A glutamate on one strand of the target, a cyanobacterial (2Fe-2S) ferredoxin domain-containing protein, lay among the arginines and tyrosines of the starting antibody Fv, where VH and VL both reached it.

Target sequence: MVENSQVERRLLVCQNRTCRKQGSAKILAAFQAFDTPNIAVEKSGCLGQCGNGPMVLVLPEEIWYSHVHIDKVSAVVEKHLLGGVPVKKMLYS

Starting Fv: VH: QVQLQESGPGLVKPSQTLSLTCSFSGFSLSEKGMGVGWIRQPSGKGLEWLAHIYWDDDKSYNPSLKSRLTISKDTSKNQVSLKITSVTAADTAVYFCAHEYYNRKRPGYWGQGTLVTVSS VL: DIQMTQSTSSLSASVGDRVTITCRASQSVFYSLNWYQQKPGKAVKLLIYYTSYLQSGVPSRFSGSGSGTDYTLTISSLQQEDFATYFCQQGQDLPYTFGQGTKLEIK

Structure prediction before any mutation:
């Protein structure tokens, strides 16, 4: 796994039809509302697991989160994006 | 320390079945997330992804060849096999196997490849 | 299938040059774009994954960028060992597909 503080980090939120029916448009907007200038919050196409949505991918670590509902967004931002520690209970495996 | 090596027949006659074996070390298909894919490269041409198989026996095939491809694994031997039926000269290529990891959506570590020539 | 196009099939350059190789997808691949290096008789080597992240062990002179349908690989100061063929690959949809390759030759 490559960790490099000098590269742009990304958080991708799936916007495929199935994930959107599970609320991923609101989840994308919720992540974008946080002030995380070193992290680009972007939409993605199908991540291949939309039945477990909303799906989120964090780069460069390639950490996948599933069932990322509105009440989970702050935990991902605070623990993982700002704190550097993945939220283990939310990991998609 | 992941290593993969392809083995195959070298020469195959048209209409026969091409059988390839990937032997690997540094990981096991008993481990969650692990998989092996096959890619080929005809002489002087680009790379074509063919199929993959994962630890849980989940398989996918390139639709352009799907009716002719069969992928299988032998977890205890650390081997993955690919069969291509009814070969023609168009199947002449270097065949690679590669490590794939669940949800990374790419071949990672590759073998050195093995040449298969389809000739009468 | 998503078609990947590398418009330059061959490129001549000298040691020390800055080299840029481009790749275009027939539809958006949402950063799921990887770069590989191939040398004759050797295993294909992954260089960059998800547009811009270097695989472990890859020199920092390699970098990647892009979004949507347009992606680039840059070598900031070409070294002797960098003469090879470079392929892009999309991972957005199965089947995974590759560009046709760009062969980097010594001038």
């Amino acid at each position: 796994m490559v960790e490099n503080s000098q590269v742009e980090r990304r958080l991708l939120v799936c916007q495929n039809r199935t994930c959107r029916k599970q609320g991923s448009a609101k989840i994308l907007a919720a992540f974008q509302a946080f002030d995380t200038p070193n992290i680009a919050v972007e939409k993605s196409g199908c991540l291949g697991q939309c039945g477990n949505g909303p799906m989120v991918l964090v780069l460069p670590e390639e950490i996948w989160y599933s069932h990322v509902h509105i009440d989970k967004v702050s935990a991902v931002v605070e623990k993982h994006l700002l704190g550097g520690v993945p939220v283990k209970k939310m990991l998609y495996s | 320390q992941v290593q993969l090596q392809e083995s195959g027949p070298g020469l195959v006659k048209p209409s026969q079945t091409l059988s390839l074996t990937c032997s690997f070390s540094g990981f096991s298909l008993s481990e969650k997330g692990m998989g092996v894919g096959w890619i080929r490269q005809p002489s002087g041409k680009g790379l074509e992804w063919l199929a993959h198989i994962y630890w849980d026996d989940d398989k996918s095939y390139n639709p352009s060849l799907k009716s002719r491809l069969t992928i299988s694994k032998d977890t205890s031997k650390n081997q993955v096999s690919l069969k291509i039926t009814s070969v023609t000269a168009a199947d002449t290529a270097v065949y690679f196997c590669a490590h794939e990891y669940y949800n990374r959506k790419r071949p990672g570590y590759w073998g050195q490849g093995t040449l298969v020539t389809v000739s009468s | 299938d998503i078609q990947m196009t590398q418009s330059t099939s061959s490129l001549s350059a000298s040691v020390g040059d800055r080299v840029t190789i481009t790749c275009r997808a027939s539809q958006s691949v949402f950063y799921s774009l990887n770069w590989y290096q191939q040398k004759p008789g050797k295993a294909v080597k992954l260089l960059i994954y998800y547009t811009s992240y270097l695989q472990s062990g890859v020199p920092s002179r390699f970098s990647g960028s892009g979004s949507g349908t347009d992606y680039t690989l840059t070598i900031s100061s070409l070294q002797q060992e960098d003469f090879a063929t470079y392929f892009c690959q999309q991972g957005q949809d199965l089947p995974y597909t590759f560009g046709q390759g760009t062969k980097l030759e010594i001038k």

All structures and changes in binding described here were computed, and none was measured. Numbering runs sequentially along each chain. Antibody residues are marked VH or VL, and unmarked ones, such as that glutamate, Glu62, belong to the target. Each mutant was compared with its parent, the best design at that point.

VH N103G/VL Y31H/VL Q92D was a large predicted loss for binding. In the parent, VH Asn103 rested against Trp64, VL Tyr31 lay across Arg10 and Glu42, and VL Gln92 hydrogen-bonded to the Cys46 backbone. The mutant could not be placed reliably on the target, and with three loops altered, no one swap could be blamed.

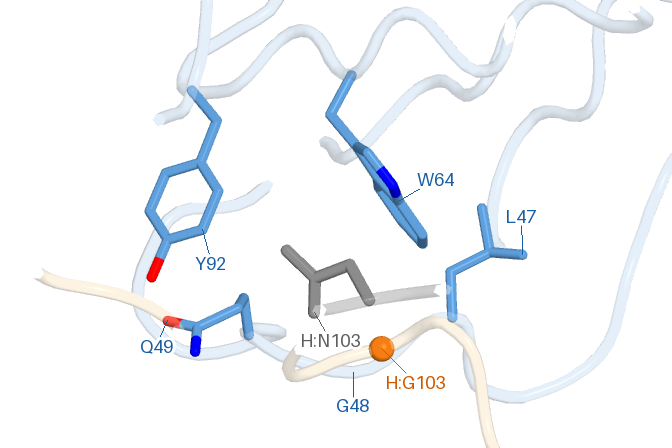
VH N103G, with the old side chain gray, the new one orange, and target residues including Trp64 and Tyr92 blue. Dashes in these pictures mark polar contacts in a single prediction; the discussion ignores those that don't recur across predictions.

Predicted affinity for VH K105G/VL Q92D declined steeply from the parent. VH Lys105 had bonded to the Leu47 backbone and leaned on Leu47 and Trp64. Glycine removed that reach, while aspartate replaced the VL amide at Cys46 with a shorter acid. No trustworthy complex emerged, perhaps because both chains lost their hold on the same target loop.

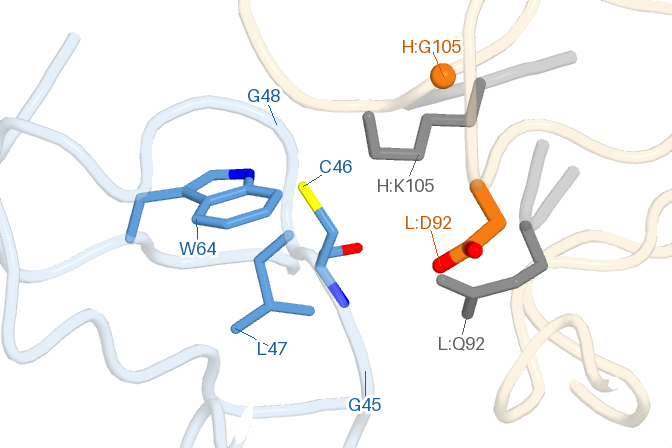
VL Q92D and VH K105G beside Cys46, Leu47 and Trp64.

Mutant VH K105R, modelled against the target, showed essentially no change in affinity. Arginine kept the backbone bond and packing at Leu47, though not the contact with Trp64. Either long, positive hydrogen-bond donor apparently served here. The parent kept its lysine.

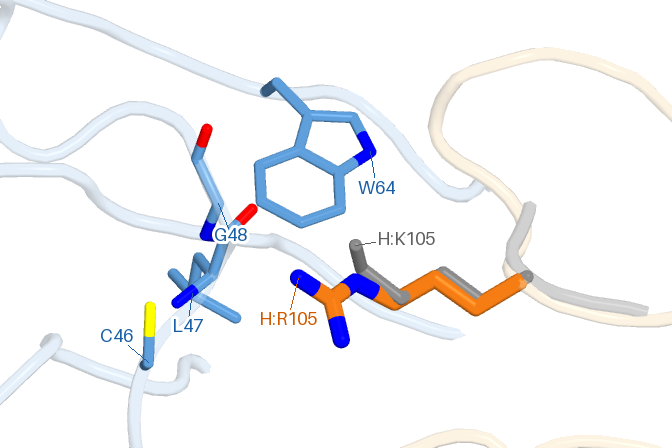
VH K105R near Leu47 and Trp64.

The predicted affinity of VH Y102T/VH R106M/VL Y53R was severely compromised. VH Tyr102 had touched Tyr92, and VH Arg106 had formed a salt bridge with Glu62. VL Tyr53 had covered Val7, Glu8, Leu59 and Pro60 while bonding to Arg10 and the Glu8 backbone. The mutant's binding position was uncertain. Losing the charge pair and putting arginine on a largely nonpolar patch beside Arg10 were both plausible costs.

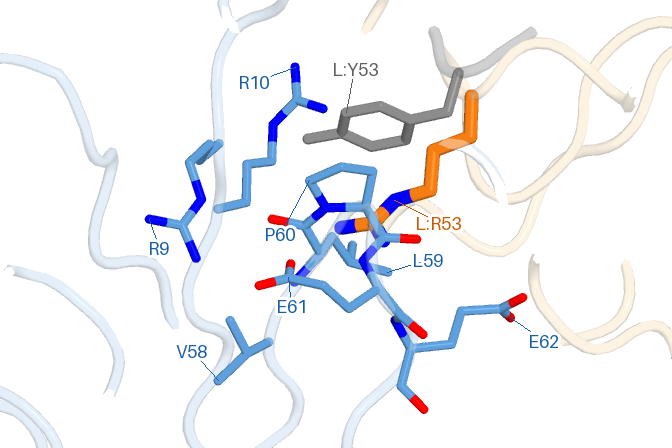
VL Y53R laid onto the parent's pose, near Arg10, Leu59 and Pro60.

VH N103F was computed to be binding-neutral. Where asparagine had met only Trp64, phenylalanine also reached Tyr92 and Ser93, and its backbone bonded to Trp64. Neighbouring VH Tyr102 picked up Gln49. The wider footprint brought no evident benefit, and the swap was not kept.

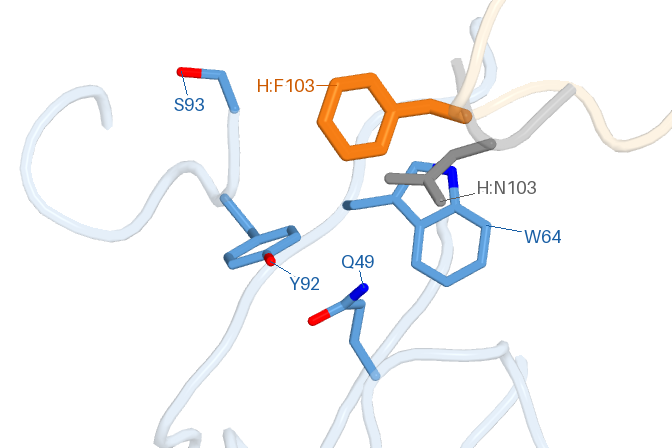
VH N103F among Gln49, Trp64, Tyr92 and Ser93.

Expected affinity for VH K105L/VL Y49F fell far below the parent's. Leucine could not donate the lysine's hydrogen bond to the Leu47 backbone. VL Tyr49, a framework residue lying against Glu62, had bonded to the Pro60 backbone, and phenylalanine lacked the hydroxyl for that. No dependable pose was found, possibly because two polar anchors went together.

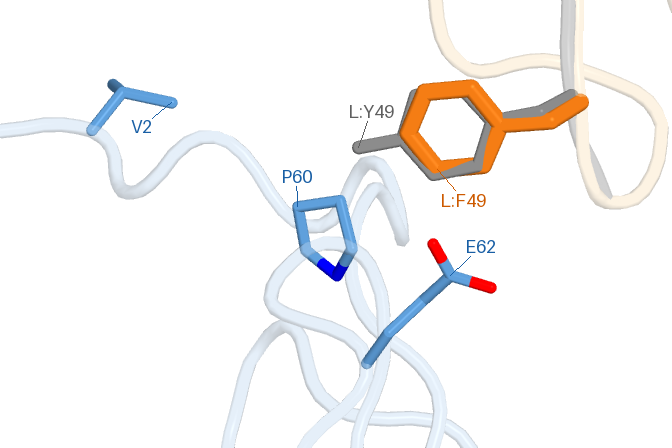
VL Y49F beside Pro60 and Glu62.

Mutant VH G33D/VH N103L/VL F30Y, modelled against the target, gained affinity. VH Leu103 extended the old Trp64 contact to Gly48 and Tyr92, and VL Tyr30 added Lys43 to Ser44 and Gly45. VH Asp33 only grazed Tyr92, where glycine had made no steady contact. Elsewhere, VH Arg104 reached Trp64 and VL Tyr50 reached Leu12, while VH Lys105 gave up Trp64 and its bond to Leu47. Leucine plausibly suited the aromatic surroundings, but its share was not isolated. All three swaps entered the new parent.

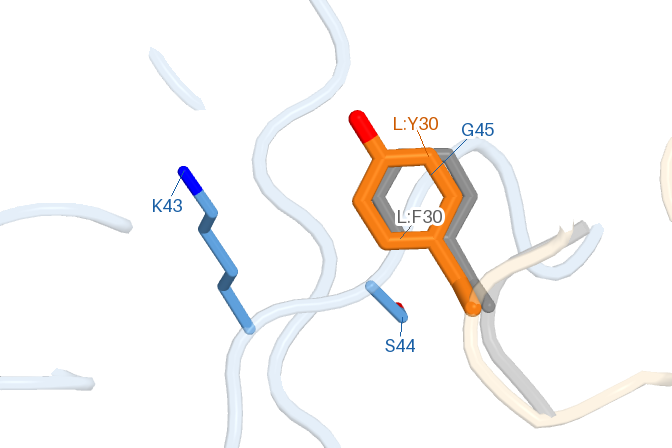
VL F30Y along Lys43, Ser44 and Gly45.

The predicted affinity of VL S52A/Q55H was improved. In CDR-L2, VL Ala52 lost the serine's hydrogen bond to Arg10 and merely brushed Asn4 and Val7, while VL position 55 had no steady contact before or after. VL Tyr53 also lost a bond to Arg10 but gained packing against Asn4, and the VL Leu54 backbone bonded to Asn4. The loop may have settled better against the target's N-terminal segment. Both swaps were carried forward.

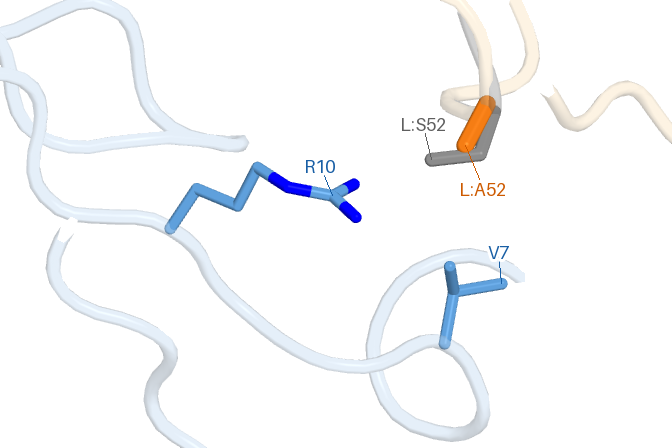
VL S52A near Val7 and Arg10.

VH K105L/VH R106H/VL Y49K was a heavy loss for predicted binding. In this parent, VH Lys105 bonded to the Cys46 backbone, VH Arg106 paired with Glu62, and VL Tyr49 lay against Pro60 and Glu62 while bonding to the Pro60 backbone. The mutant gave no credible complex. Histidine is shorter than arginine and mostly neutral, and the new VL lysine evidently did not make up for what was removed.

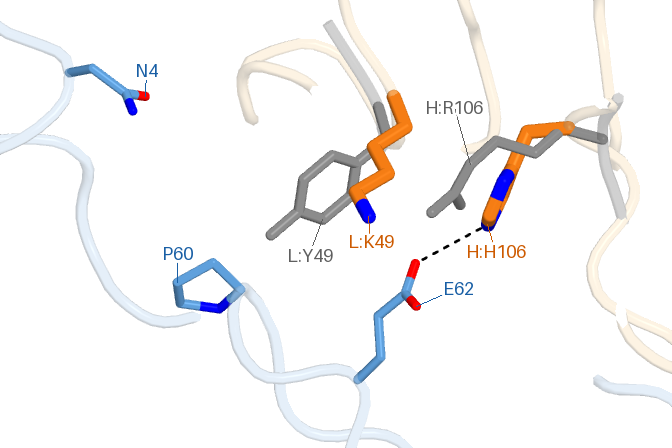
VL Y49K and VH R106H around Pro60 and Glu62.

Computed affinity for VH K32S/Y102V declined from the parent. VH Ser32 no longer reached Ser93 as lysine had. VH Val102 only skimmed Gln49, whereas tyrosine had bonded to it and packed against both it and Tyr92. VH Leu103 also slipped from Gly48, and VL Tyr49 lost its packing with Pro60. The cost could not be divided between the two shortened side chains.

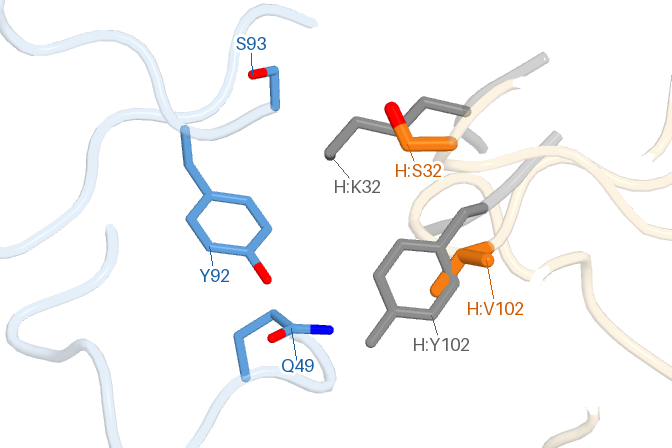
VH Y102V and VH K32S near Gln49, Tyr92 and Ser93.

Mutant VH L103K/VL Y31D, modelled against the target, showed a large loss in affinity. VH Leu103 had nestled among Gly48, Gln49, Trp64 and Tyr92, and VL Tyr31 had spanned Arg10, Leu12 and Glu42. The new contacts could not be established. Both swaps put charge where uncharged side chains had packed, which probably carried a desolvation cost, and aspartate may also have been repelled by Glu42.

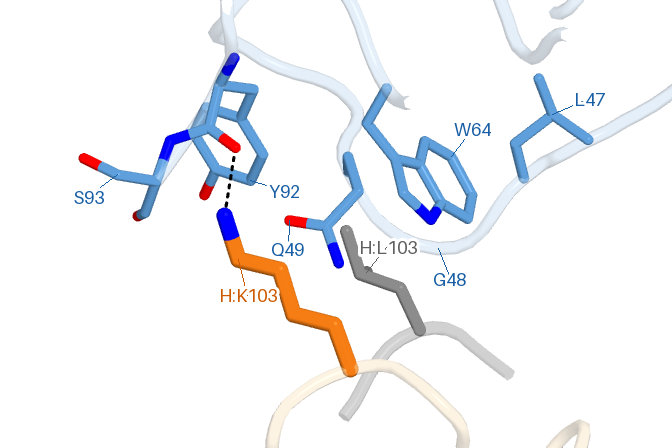
VH L103K among Gly48, Gln49, Trp64 and Tyr92.

The predicted affinity of VH Y54F/VH G108E/VL Y30F was essentially unaltered. Neither VH position engaged the target steadily in either form. VL Phe30 covered Ser44 and Gly45 as tyrosine had, and touched Lys43, suggesting that the ring mattered more than the hydroxyl. VL Gln92 lost its bond to Cys46 without an evident net penalty. The parent was retained.

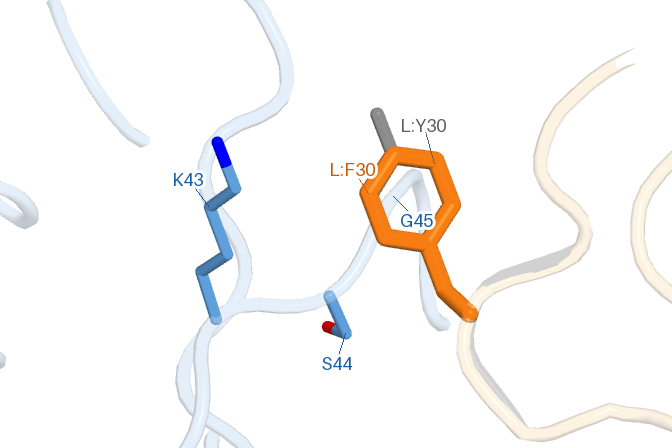
VL Y30F along Lys43, Ser44 and Gly45.

VH L103P/VL Y31H was a major loss for modelled binding. Proline replaced the leucine beside Trp64 and Tyr92 and may have distorted CDR-H3 by restricting its backbone. Histidine offered a smaller, more polar ring to Arg10, Leu12 and Glu42. With no reliable structure for the complex, either or both could have been responsible.

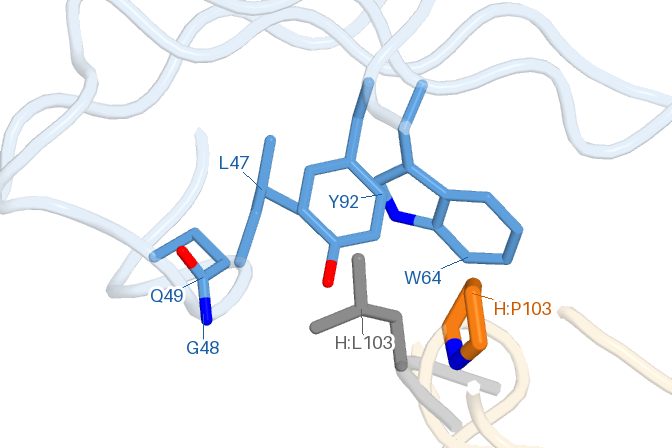
VH L103P laid onto the parent's pose, near Gln49, Trp64 and Tyr92.

Predicted affinity for VH Y102H improved over the parent. Tyrosine had hydrogen-bonded to Gln49 and packed against it and Tyr92, whereas histidine made only glancing contact with Gln49, Trp64 and Tyr92. The gain belonged to this swap alone, but the contacts did not explain it. VH His102 passed into the parent.

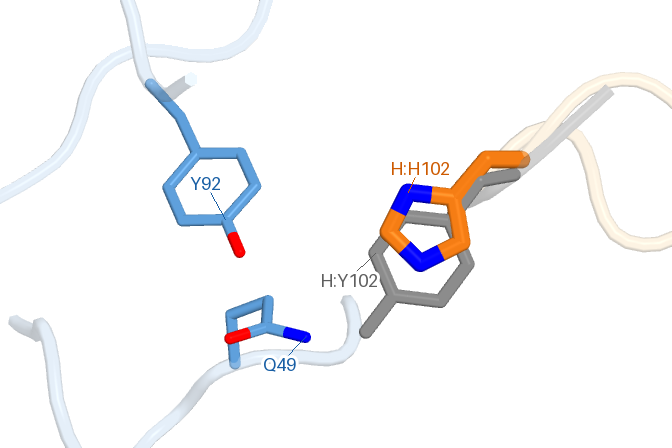
VH Y102H beside Gln49 and Tyr92.

Mutant VH R106N, modelled against the target, lost affinity sharply. The arginine's contact had been its salt bridge with Glu62, which a short, neutral asparagine could not reproduce. This swap alone left the Fv without a convincing pose, suggesting that the charge pair was a central anchor.

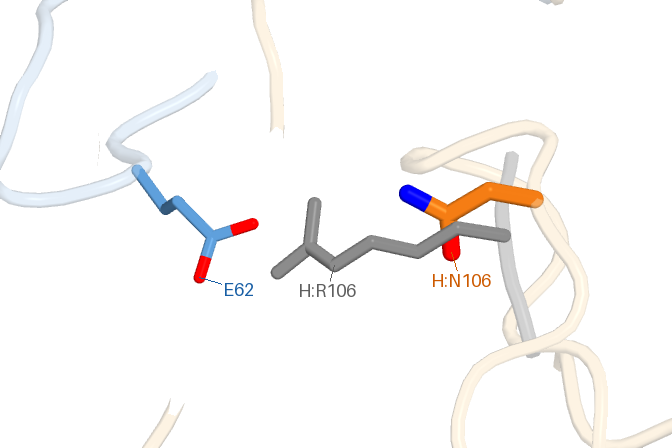
VH R106N opposite Glu62.

The expected affinity of VL L54Y was about unaltered. Tyrosine traded the leucine's contact with Val2 for Asn4 and Val7. The hydrogen bond to Asn4 came from the antibody's backbone and survived, which may explain the tolerance. Leucine stayed in the parent.

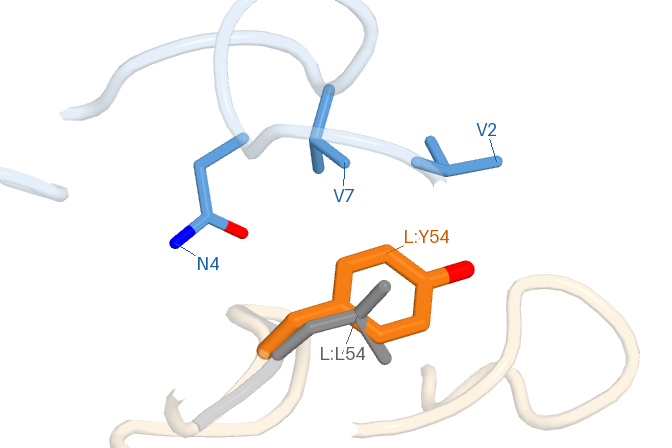
VL L54Y near Val2, Asn4 and Val7.

VH K105S/VL Y31N was a large computed loss for binding. VH Lys105 had bonded to the Cys46 backbone and lain along Leu47, while VL Tyr31 covered Arg10, Leu12 and Glu42. No well-defined complex resulted. Both replacements could still form hydrogen bonds, but probably lacked the length and surface to fill these sites.

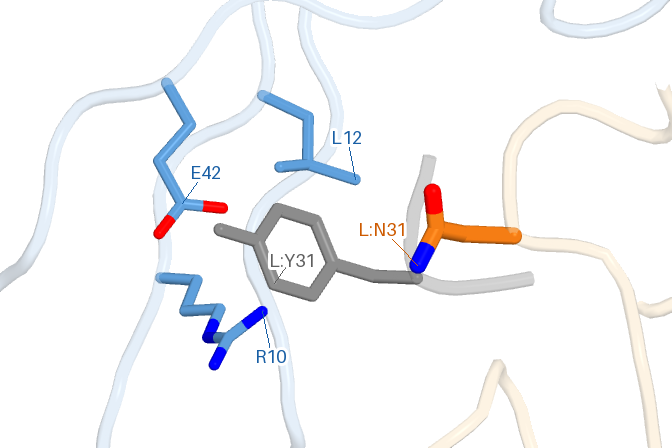
VL Y31N facing Arg10, Leu12 and Glu42.

Predicted affinity for VL Q92E declined from the parent. Glutamine in CDR-L3 had rested on Gly45 and bonded to the Cys46 backbone. Glutamate scarcely met either, and VH Lys105 lost its packing with Leu47. Because an earlier mutant had shed that hydrogen bond without net harm, the likelier cost was a negative charge near backbone carbonyls. Glutamine was kept.

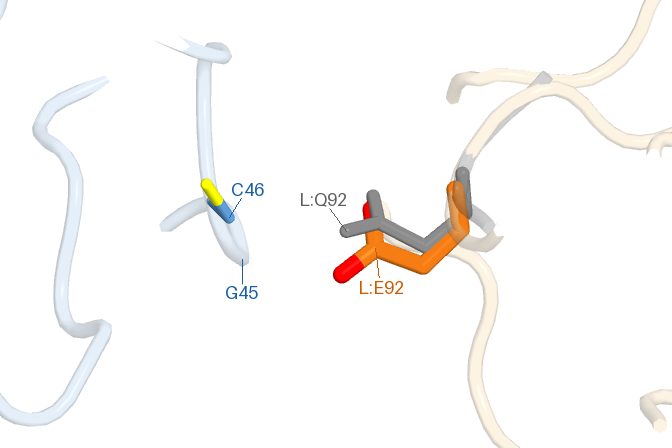
VL Q92E beside Gly45 and Cys46.

The best design overall carried VH G33D/Y102H/N103L and VL F30Y/S52A/Q55H. It was predicted to bind far better than the starting Fv, with a confidently modelled interface.

Final Fv: VH: QVQLQESGPGLVKPSQTLSLTCSFSGFSLSEKDMGVGWIRQPSGKGLEWLAHIYWDDDKSYNPSLKSRLTISKDTSKNQVSLKITSVTAADTAVYFCAHEYHLRKRPGYWGQGTLVTVSS VL: DIQMTQSTSSLSASVGDRVTITCRASQSVYYSLNWYQQKPGKAVKLLIYYTAYLHSGVPSRFSGSGSGTDYTLTISSLQQEDFATYFCQQGQDLPYTFGQGTKLEIK

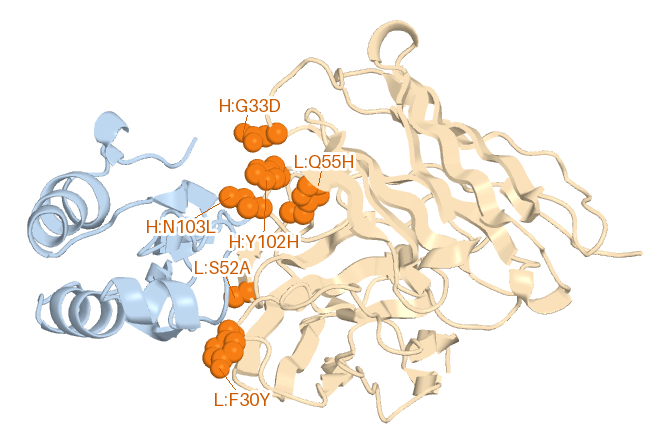
The final complex, with the target pale blue, the Fv pale orange, and side chains that differ from the start as orange spheres.

The predictions favored a binder that met Glu62 with long, positive side chains: VH Arg106, which had the most direct support, and VH Arg104 beside it. They favored a long cationic donor at VH 105 for the Cys46 and Leu47 backbone, and neutral glutamine over an acid at VL 92. Beside Trp64 and Tyr92, VH 103 accommodated asparagine, phenylalanine or leucine, the last as part of an improved combination, and VH 102 did better with histidine than tyrosine.

VL supplied a broad aromatic surface: a ring at position 30 over Ser44 and Gly45, and tyrosines at 31, 49, 50 and 53 across the face bearing Arg10, Leu12, Leu59 and Pro60. Support for those tyrosines came only from contacts and combined swaps. The changes to avoid, as predicted, were removing the VH Arg106 charge and placing an acid at VL 92, along with combinations that replaced VL Tyr31, VL Tyr49 or VL Tyr53, made VH 105 short or nonpolar, or put glycine, proline or lysine at VH 103.